Interviewer: The target is the Zinc finger DksA/TraR C4-type domain-containing protein: MVNHRTIEDRNTTLSVEDFAALRENLHEQRLFRQEQLLHLSAAATTRADALLDQRAAAQTEVRVKLAASARMVLADVEAALARMDQGRYGTCHLCRGPIARERLMIVPQARYCARCQQVREAGR

The starting nanobody, numbered sequentially along its chain, is: QLQLVESGGGLVQAGGSLRLSCTASGSTYQAGWFRQGPGKEREFVAYISVSGGSTYYADSVKGRFTISRDNAKNTLYLQMNSLKSEDTAVYYCAATGLFYSEELVWGKGTRVTVSS

Predicted complex (target, then binder):
């Protein structure tokens, strides 16, 4: 039931079709990241690396970094699905304004609008 | 720093076809195409998942445009068929990188002009 918020003059409203596509995107991301984590875990347990093997150490660092990334995305994806179920999807967690449709189409798990995301990433 | 470069734009007759490419400087995860017509706001065109298994299109292009990707070449494609004058726009690709980031990176765009 998406009525009332599909106002053509305001180019930011998510349609019923948009919500369905975003939910499917989030489910696919969840499955992909779950699979990625399983494979990264399995690869780590099957290597009998010597401490002197510099190539193995570099591969381990990349694997750890990829796993950390996958865990972060997975957590955000699950939180985004929960927000959809609760009717709270699409609002920036920092400024409480809307997250642009064009951003959500590519980053449906986003918690912040583009402006606030840039501030967070620059804020060191 | 991830960088995106679009190519393949140009002048084409209505009813014709054109294939856009977007080459990334590194691996991308989530990706899509957008466009901005004369005097209009930028609008969504198409999305493709990292595996290529899920796609989603704006209603205005469904059945005419096909998004695809070749992850080995770090390249995103948009096949545009049955072009109409209303498809005239600057086309932008947008993507996120392989490592976690909510930052969406944009290319500089490639111009498509559809003549009647």
């Amino acid at each position: 039931m998406v009525n009332h918020r599909t106002i053509e003059d305001r180019n930011t409203t998510l349609s019923v079709e948009d919500f369905a596509a975003l939910r499917e995107n989030l489910h696919e991301q969840r499955l992909f990241r779950q699979e990625q984590l399983l494979h990264l875990s399995a690869a780590a347990t099957t290597r009998a690396d010597a401490l002197l093997d510099q190539r193995a150490a570099a591969q381990t660092e990349v694997r750890v970094k990829l796993a950390a990334s996958a865990r972060m995305v997975l957590a955000d994806v699950e939180a985004a699905l929960a927000r959809m179920d609760q009717g709270r999807y699409g609002t920036c967690h920092l400024c409480r304004g809307p997250i642009a449709r064009e951003r959500l189409m590519i980053v449906p798990q986003a918690r912040y609008c583009a402006r606030c995301q840039q501030v967070r990433e620059a804020g060191r | 720093q991830l960088q995106l470069v679009e190519s393949g734009g140009g002048l084409v007759q209505a009813g014709g076809s054109l294939r856009l490419s977007c080459t990334a400087s590194g691996s991308t995860y989530q990706a899509g195409w957008f466009r901005q017509g004369p005097g209009k706001e930028r609008e969504f065109v198409a999305y493709i998942s990292v595996s290529g298994g899920s796609t989603y299109y704006a209603d205005s292009v469904k059945g005419r445009f096909t998004i695809s990707r070749d992850n080995a070449k770090n390249t995103l494609y948009l096949q545009m068929n049955s072009l109409k004058s209303e498809d005239t726009a600057v086309y932008y690709c947008a993507a996120t990188g392989l490592f976690y980031s909510e930052e969406l990176v944009w290319g500089k765009g490639t111009r498509v002009t559809v003549s009647s």

Designer: Every structure and binding outcome here comes from prediction, and none from measurement.

Interviewer: The first round is Y56L. What does the binder's Tyr56 do?

Designer: It rests against target Glu17, Asp18, Ala21 and Met105 and hydrogen-bonds to Asp18. The mutation is predicted to be deleterious. Leucine keeps only the Ala21 contact, probably because it lacks the ring's reach and the hydroxyl.

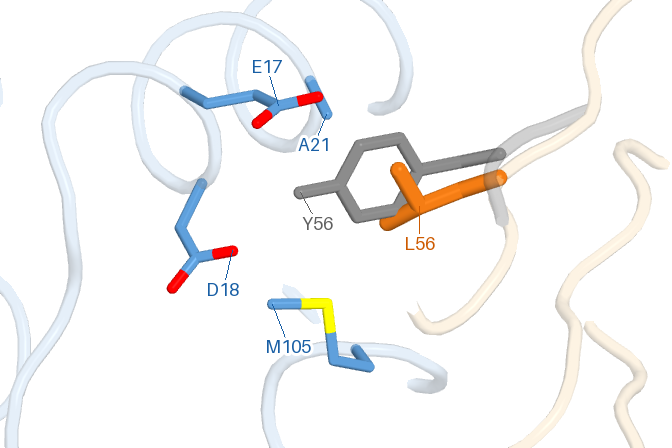
Y56L beside target Glu17, Asp18, Ala21 and Met105, with the old side chain gray, the new one orange and target residues blue. Throughout, dashed lines are the polar contacts of just the one model drawn; some don't hold up in repeat predictions, and the text doesn't count them.

Interviewer: What about Y56D with Y100W?

Designer: Binder Tyr100 makes a backbone hydrogen bond to target Ser69. With both tyrosines replaced, the modelled interaction gets weaker. Asp56 only grazes target Met105, and Trp100 only grazes Ser69. Aspartate may be unwelcome near the target's acidic Glu17 and Asp18, though either mutation could be responsible.

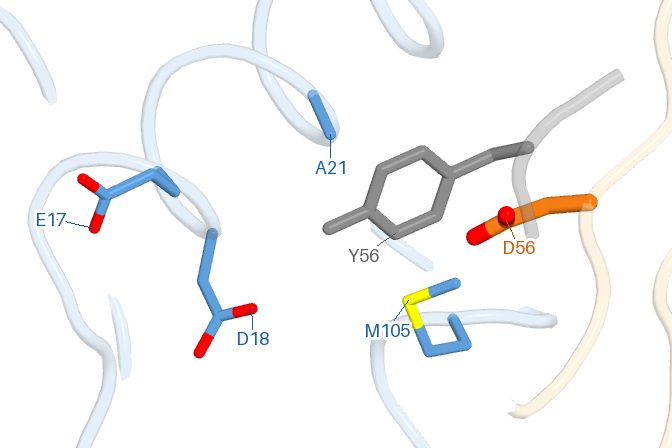
Y56D with target Glu17, Asp18, Ala21 and Met105.

Interviewer: And Y56N, at that same helical patch?

Designer: This variant is less likely to bind, by the model. Asparagine hardly reaches target Ala21 and Met105, and binder Tyr47 loses its hydrogen bond to target Asn25. Polarity alone apparently cannot replace tyrosine's broad ring.

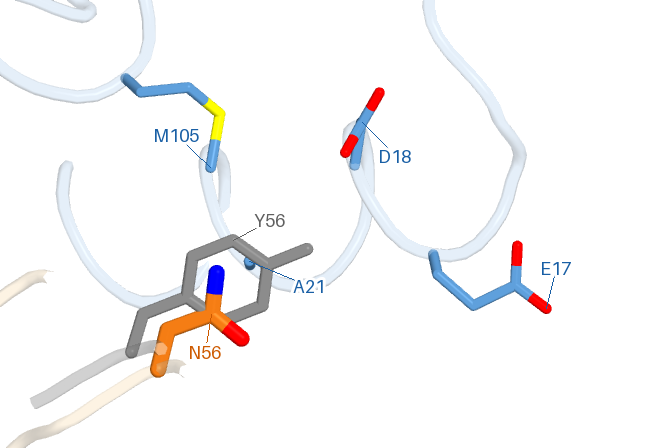
Y56N with target Glu17, Asp18, Ala21 and Met105.

Interviewer: How do G32D and Y47T fare together?

Designer: Binder Gly32 lightly touches target Ile106, while Tyr47 lies against Ile106 and hydrogen-bonds to target Asn25. The pair is predicted to be strongly deleterious. No reliable bound arrangement emerges, so I can only suspect a buried charge or lost aromatic packing.

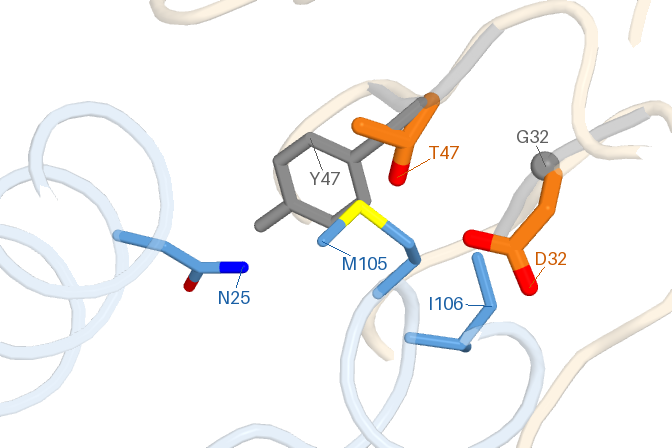
Y47T and G32D, overlaid on the parent's pose, with target Asn25, Met105 and Ile106.

Interviewer: What happens with L98S and S101T?

Designer: Binder Leu98 skims target Arg33 and Ser69, and Ser101 has no consistent partner. The modelled interaction gets much weaker. Ser98 makes no lasting contact, and Thr101 just reaches target Glu121. Binder Tyr29 and Phe99 also lose some packing, suggesting that one or both original residues support the loop's shape.

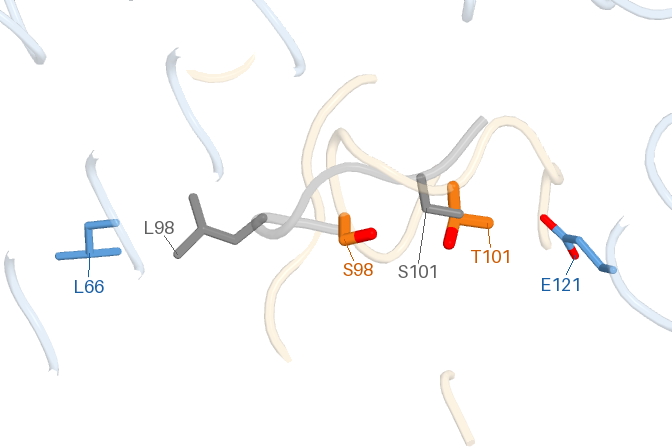
S101T and L98S with target Leu66 and Glu121.

Interviewer: And L104W?

Designer: Binder Leu104 sits against target Ile106 and Val107. With tryptophan, the design is far less likely to bind, by the model, and has no dependable placement. The large ring may not fit against this hydrophobic patch.

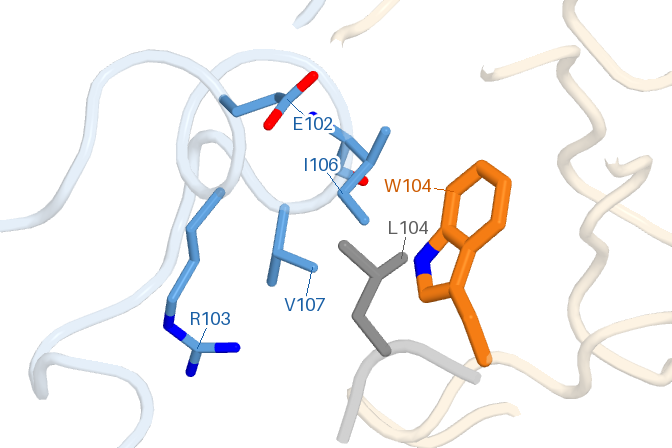
L104W with target Glu102, Arg103, Ile106 and Val107.

Interviewer: What about Y29Q with G32L?

Designer: Binder Tyr29 contacts target Gln29, Phe32 and Arg33, while Gly32 borders Ile106. This combination is predicted to be highly deleterious, and the complex becomes uncertain. Losing the ring or crowding the glycine site could explain it.

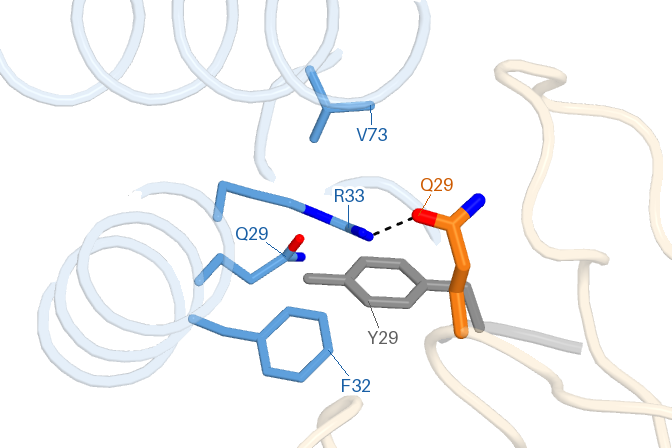
Y29Q with target Gln29, Phe32, Arg33 and Val73.

Interviewer: The next round combines S49N and Y100E.

Designer: Binder Ser49 hydrogen-bonds to target Glu28, and Tyr100 has its backbone bond to Ser69. The modelled interaction gets stronger, and this design becomes the parent. Asn49 keeps the Glu28 bond, while Glu100 only brushes target Arg33, Val73 and Gln109. Binder Phe99 now meets target Gln36, and Ser101 contacts target Val73 and hydrogen-bonds to Asp76. The loop may settle better, but neither mutation can be credited alone.

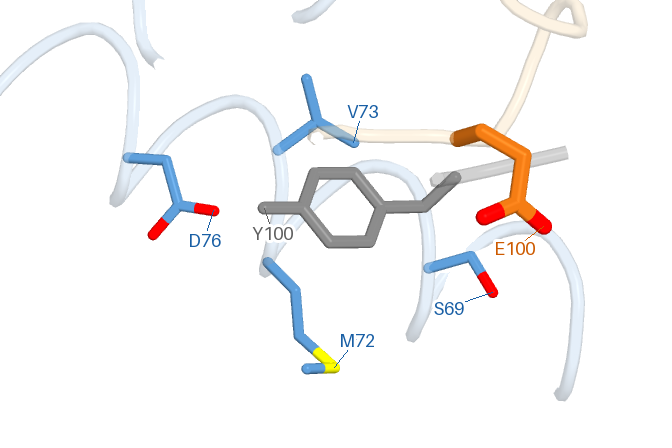
Y100E with target Ser69, Met72, Val73 and Asp76.

Interviewer: What do Y29F and L104N do to this parent?

Designer: Here binder Tyr29 contacts target Gln29 and Phe32 and bonds to the Gln29 backbone, while Leu104 covers Ile106 and Val107. The variant is much less likely to bind, by the model. Phe29 still packs but lacks the hydrogen bond, and Asn104 retains only Val107. A polar amide plausibly suits that greasy patch poorly, though the missing hydroxyl may also matter.

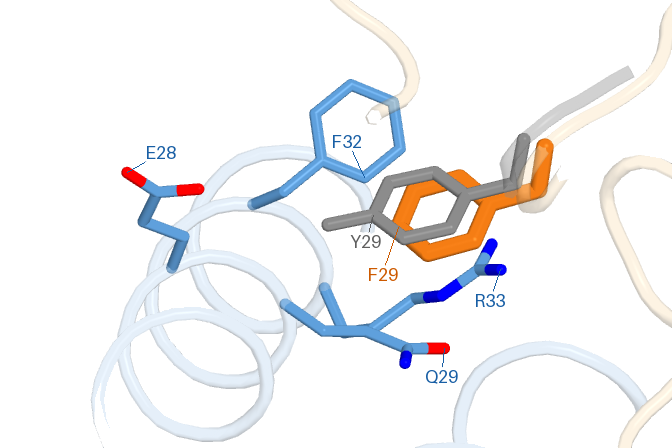
Y29F with target Glu28, Gln29, Phe32 and Arg33.

Interviewer: And G32Y alone, beside target Ile106?

Designer: It is predicted to be severely deleterious, with no trustworthy pose. The binder probably has little room for a side chain there, which could also explain the earlier aspartate and leucine variants.

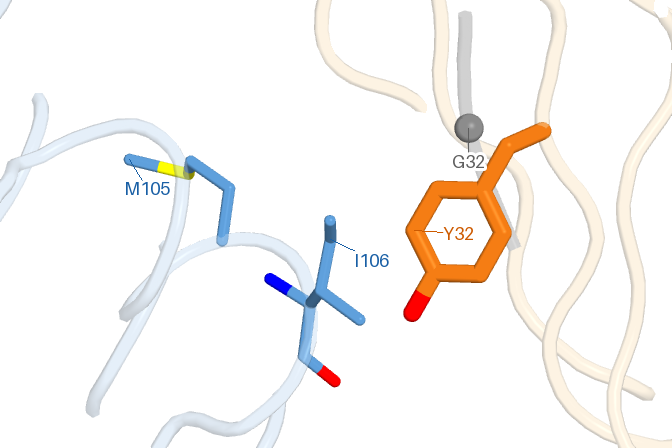
G32Y with target Met105 and Ile106.

Interviewer: What about E102Q?

Designer: Binder Glu102 forms salt bridges with target Arg103 and Arg111 and contacts the loop from Ala110 to Tyr112, but sits near the negatively charged Asp76. The mutation is predicted to be beneficial and is carried forward. Gln102 hydrogen-bonds to Asp76 and to the backbones of target Gln109 and Arg111, keeping a backbone bond to Arg103 and contact with Ala110. Turning repulsion into a hydrogen bond seems to outweigh the lost salt bridges.

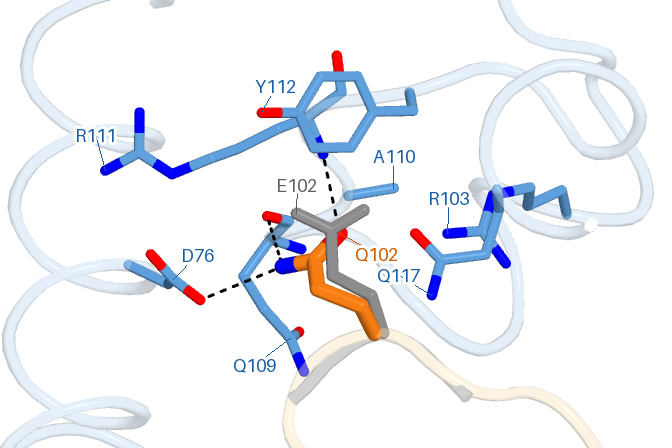
E102Q with target Asp76, Arg103, Gln109, Ala110, Arg111 and Tyr112.

Interviewer: How about Y56M with E100L?

Designer: Binder Tyr56 still bonds to target Asp18 and covers Ala21 and Met105, while Glu100 makes only glancing contacts. The modelled interaction gets far weaker. Met56 keeps Ala21 and Met105 but loses Asp18, and Leu100 scarcely meets target Ser69. The lost hydrogen bonds are a likely cause, although the second mutation may contribute.

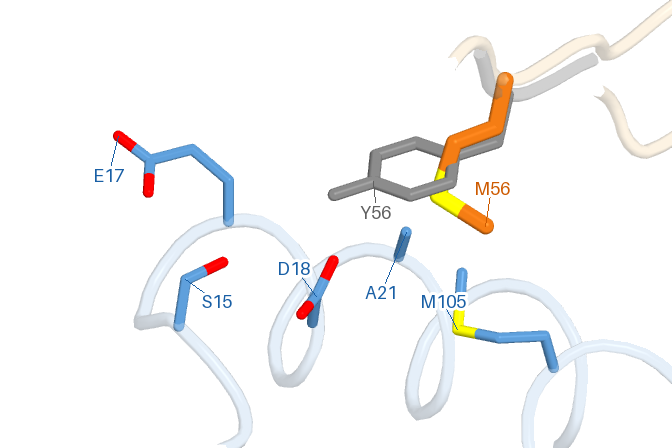
Y56M with target Ser15, Glu17, Asp18, Ala21 and Met105.

Interviewer: And L98I with Q102G?

Designer: In this parent, Leu98 lies against target Phe32 and makes a backbone bond to Arg33, while Gln102 links target Asp76 and the Gln109 loop. By the model, the result is far less likely to bind. Ile98 preserves leucine's contacts, but Gly102 merely grazes target Arg103 and Val107. That points toward the lost glutamine network, without isolating it.

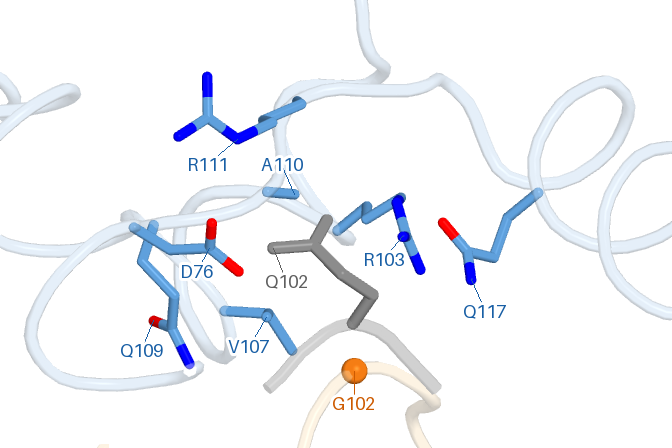
Q102G with target Asp76, Arg103, Val107, Gln109, Ala110 and Arg111.

Interviewer: What comes of S54R and F99S?

Designer: Binder Ser54 hydrogen-bonds to target Glu28, and Phe99 nestles among target Gln36, Leu40, Leu66, Ser69 and Ala70. The pair is predicted to be roughly neutral, so the parent stays. Arg54 forms a salt bridge with Glu28 and a hydrogen bond to target Asn25, whereas Ser99 has just a backbone bond to Ser69. Polar gains may offset the lost packing.

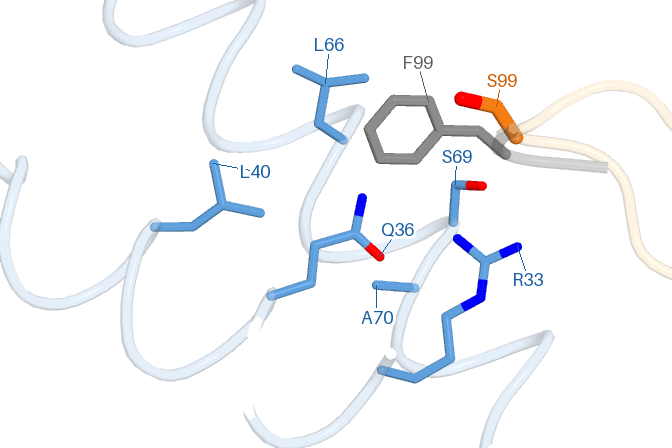
F99S with target Gln36, Leu40, Leu66, Ser69 and Ala70.

Interviewer: And Y29W with L98G?

Designer: Both original residues engage target Phe32 and Arg33, and Tyr29 also bonds to target Gln29. The modelled interaction gets much weaker. Trp29 retains only Arg33, and Gly98 has no stable contact. Uncovering Phe32 may be costly, and glycine could loosen the loop.

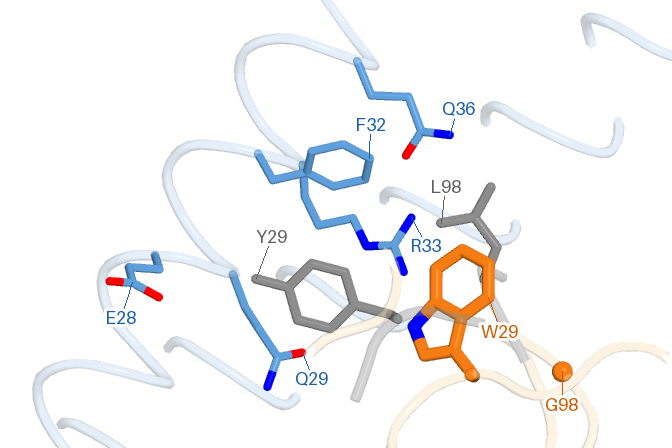
Y29W and L98G with target Gln29, Phe32, Arg33 and Gln36.

Interviewer: What about G32L with Q102M?

Designer: Binder Gly32 adjoins target Ile106, and Gln102 holds its network around target Asp76. Replacing both is predicted to be strongly deleterious. With no credible pose, contacts cannot explain it, but leucine may crowd the interface, and methionine cannot reproduce the amide's hydrogen bonds.

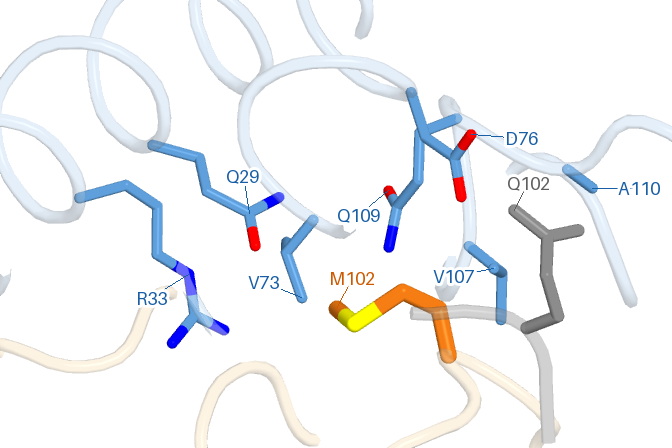
Q102M, overlaid on the parent's pose, with target Asp76, Val107, Gln109 and Ala110.

Interviewer: How do T96Q and L104V fare?

Designer: Binder Thr96 just reaches target Val107, while Leu104 contacts Ile106 and Val107. This design is more likely to bind, by the model, and both mutations are kept. Gln96 presses against Val107 and hydrogen-bonds to target Gln29, and Val104 preserves both hydrophobic contacts. The smaller valine may make room for glutamine, though their effects are not separated.

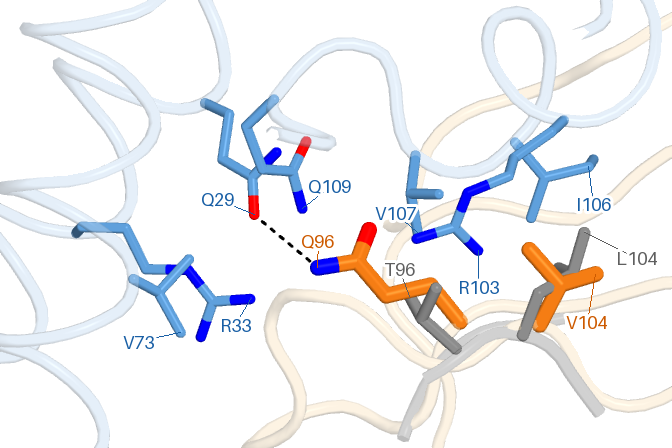
L104V and T96Q with target Gln29, Ile106 and Val107.

Interviewer: Which design is best overall?

Designer: That one, carrying S49N, T96Q, Y100E, E102Q and L104V. Its modelled interaction is far stronger than the starting design's: QLQLVESGGGLVQAGGSLRLSCTASGSTYQAGWFRQGPGKEREFVAYINVSGGSTYYADSVKGRFTISRDNAKNTLYLQMNSLKSEDTAVYYCAAQGLFESQEVVWGKGTRVTVSS

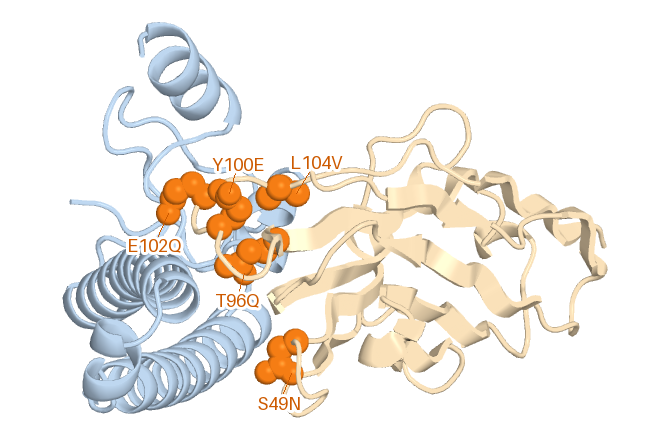
The final complex, with the target pale blue, the binder pale orange and side chains that differ from the start as orange spheres.

Interviewer: So what does this target want from a binder?

Designer: The predictions favor hydrophobic cover for target Met105, Ile106 and Val107, supplied by binder Phe34, Phe44, Tyr47 and a modest aliphatic residue at 104, with glycine kept at 32. Along the target's helix, they favor binder Tyr56 at Asp18, a hydrogen-bonding residue at 49 facing Glu28, and Tyr29 and Leu98 around target Phe32. Neutral polar groups complete the interface: binder Ser101 and Gln102 at target Asp76, and Gln96 at target Gln29.

They disfavor bulk at binder position 32, tryptophan at 104, replacing Tyr56, and a negative charge at 102. Evidence from paired mutations also argues, less directly, against shrinking Leu98 or Gln102, replacing Tyr29, or making position 104 polar.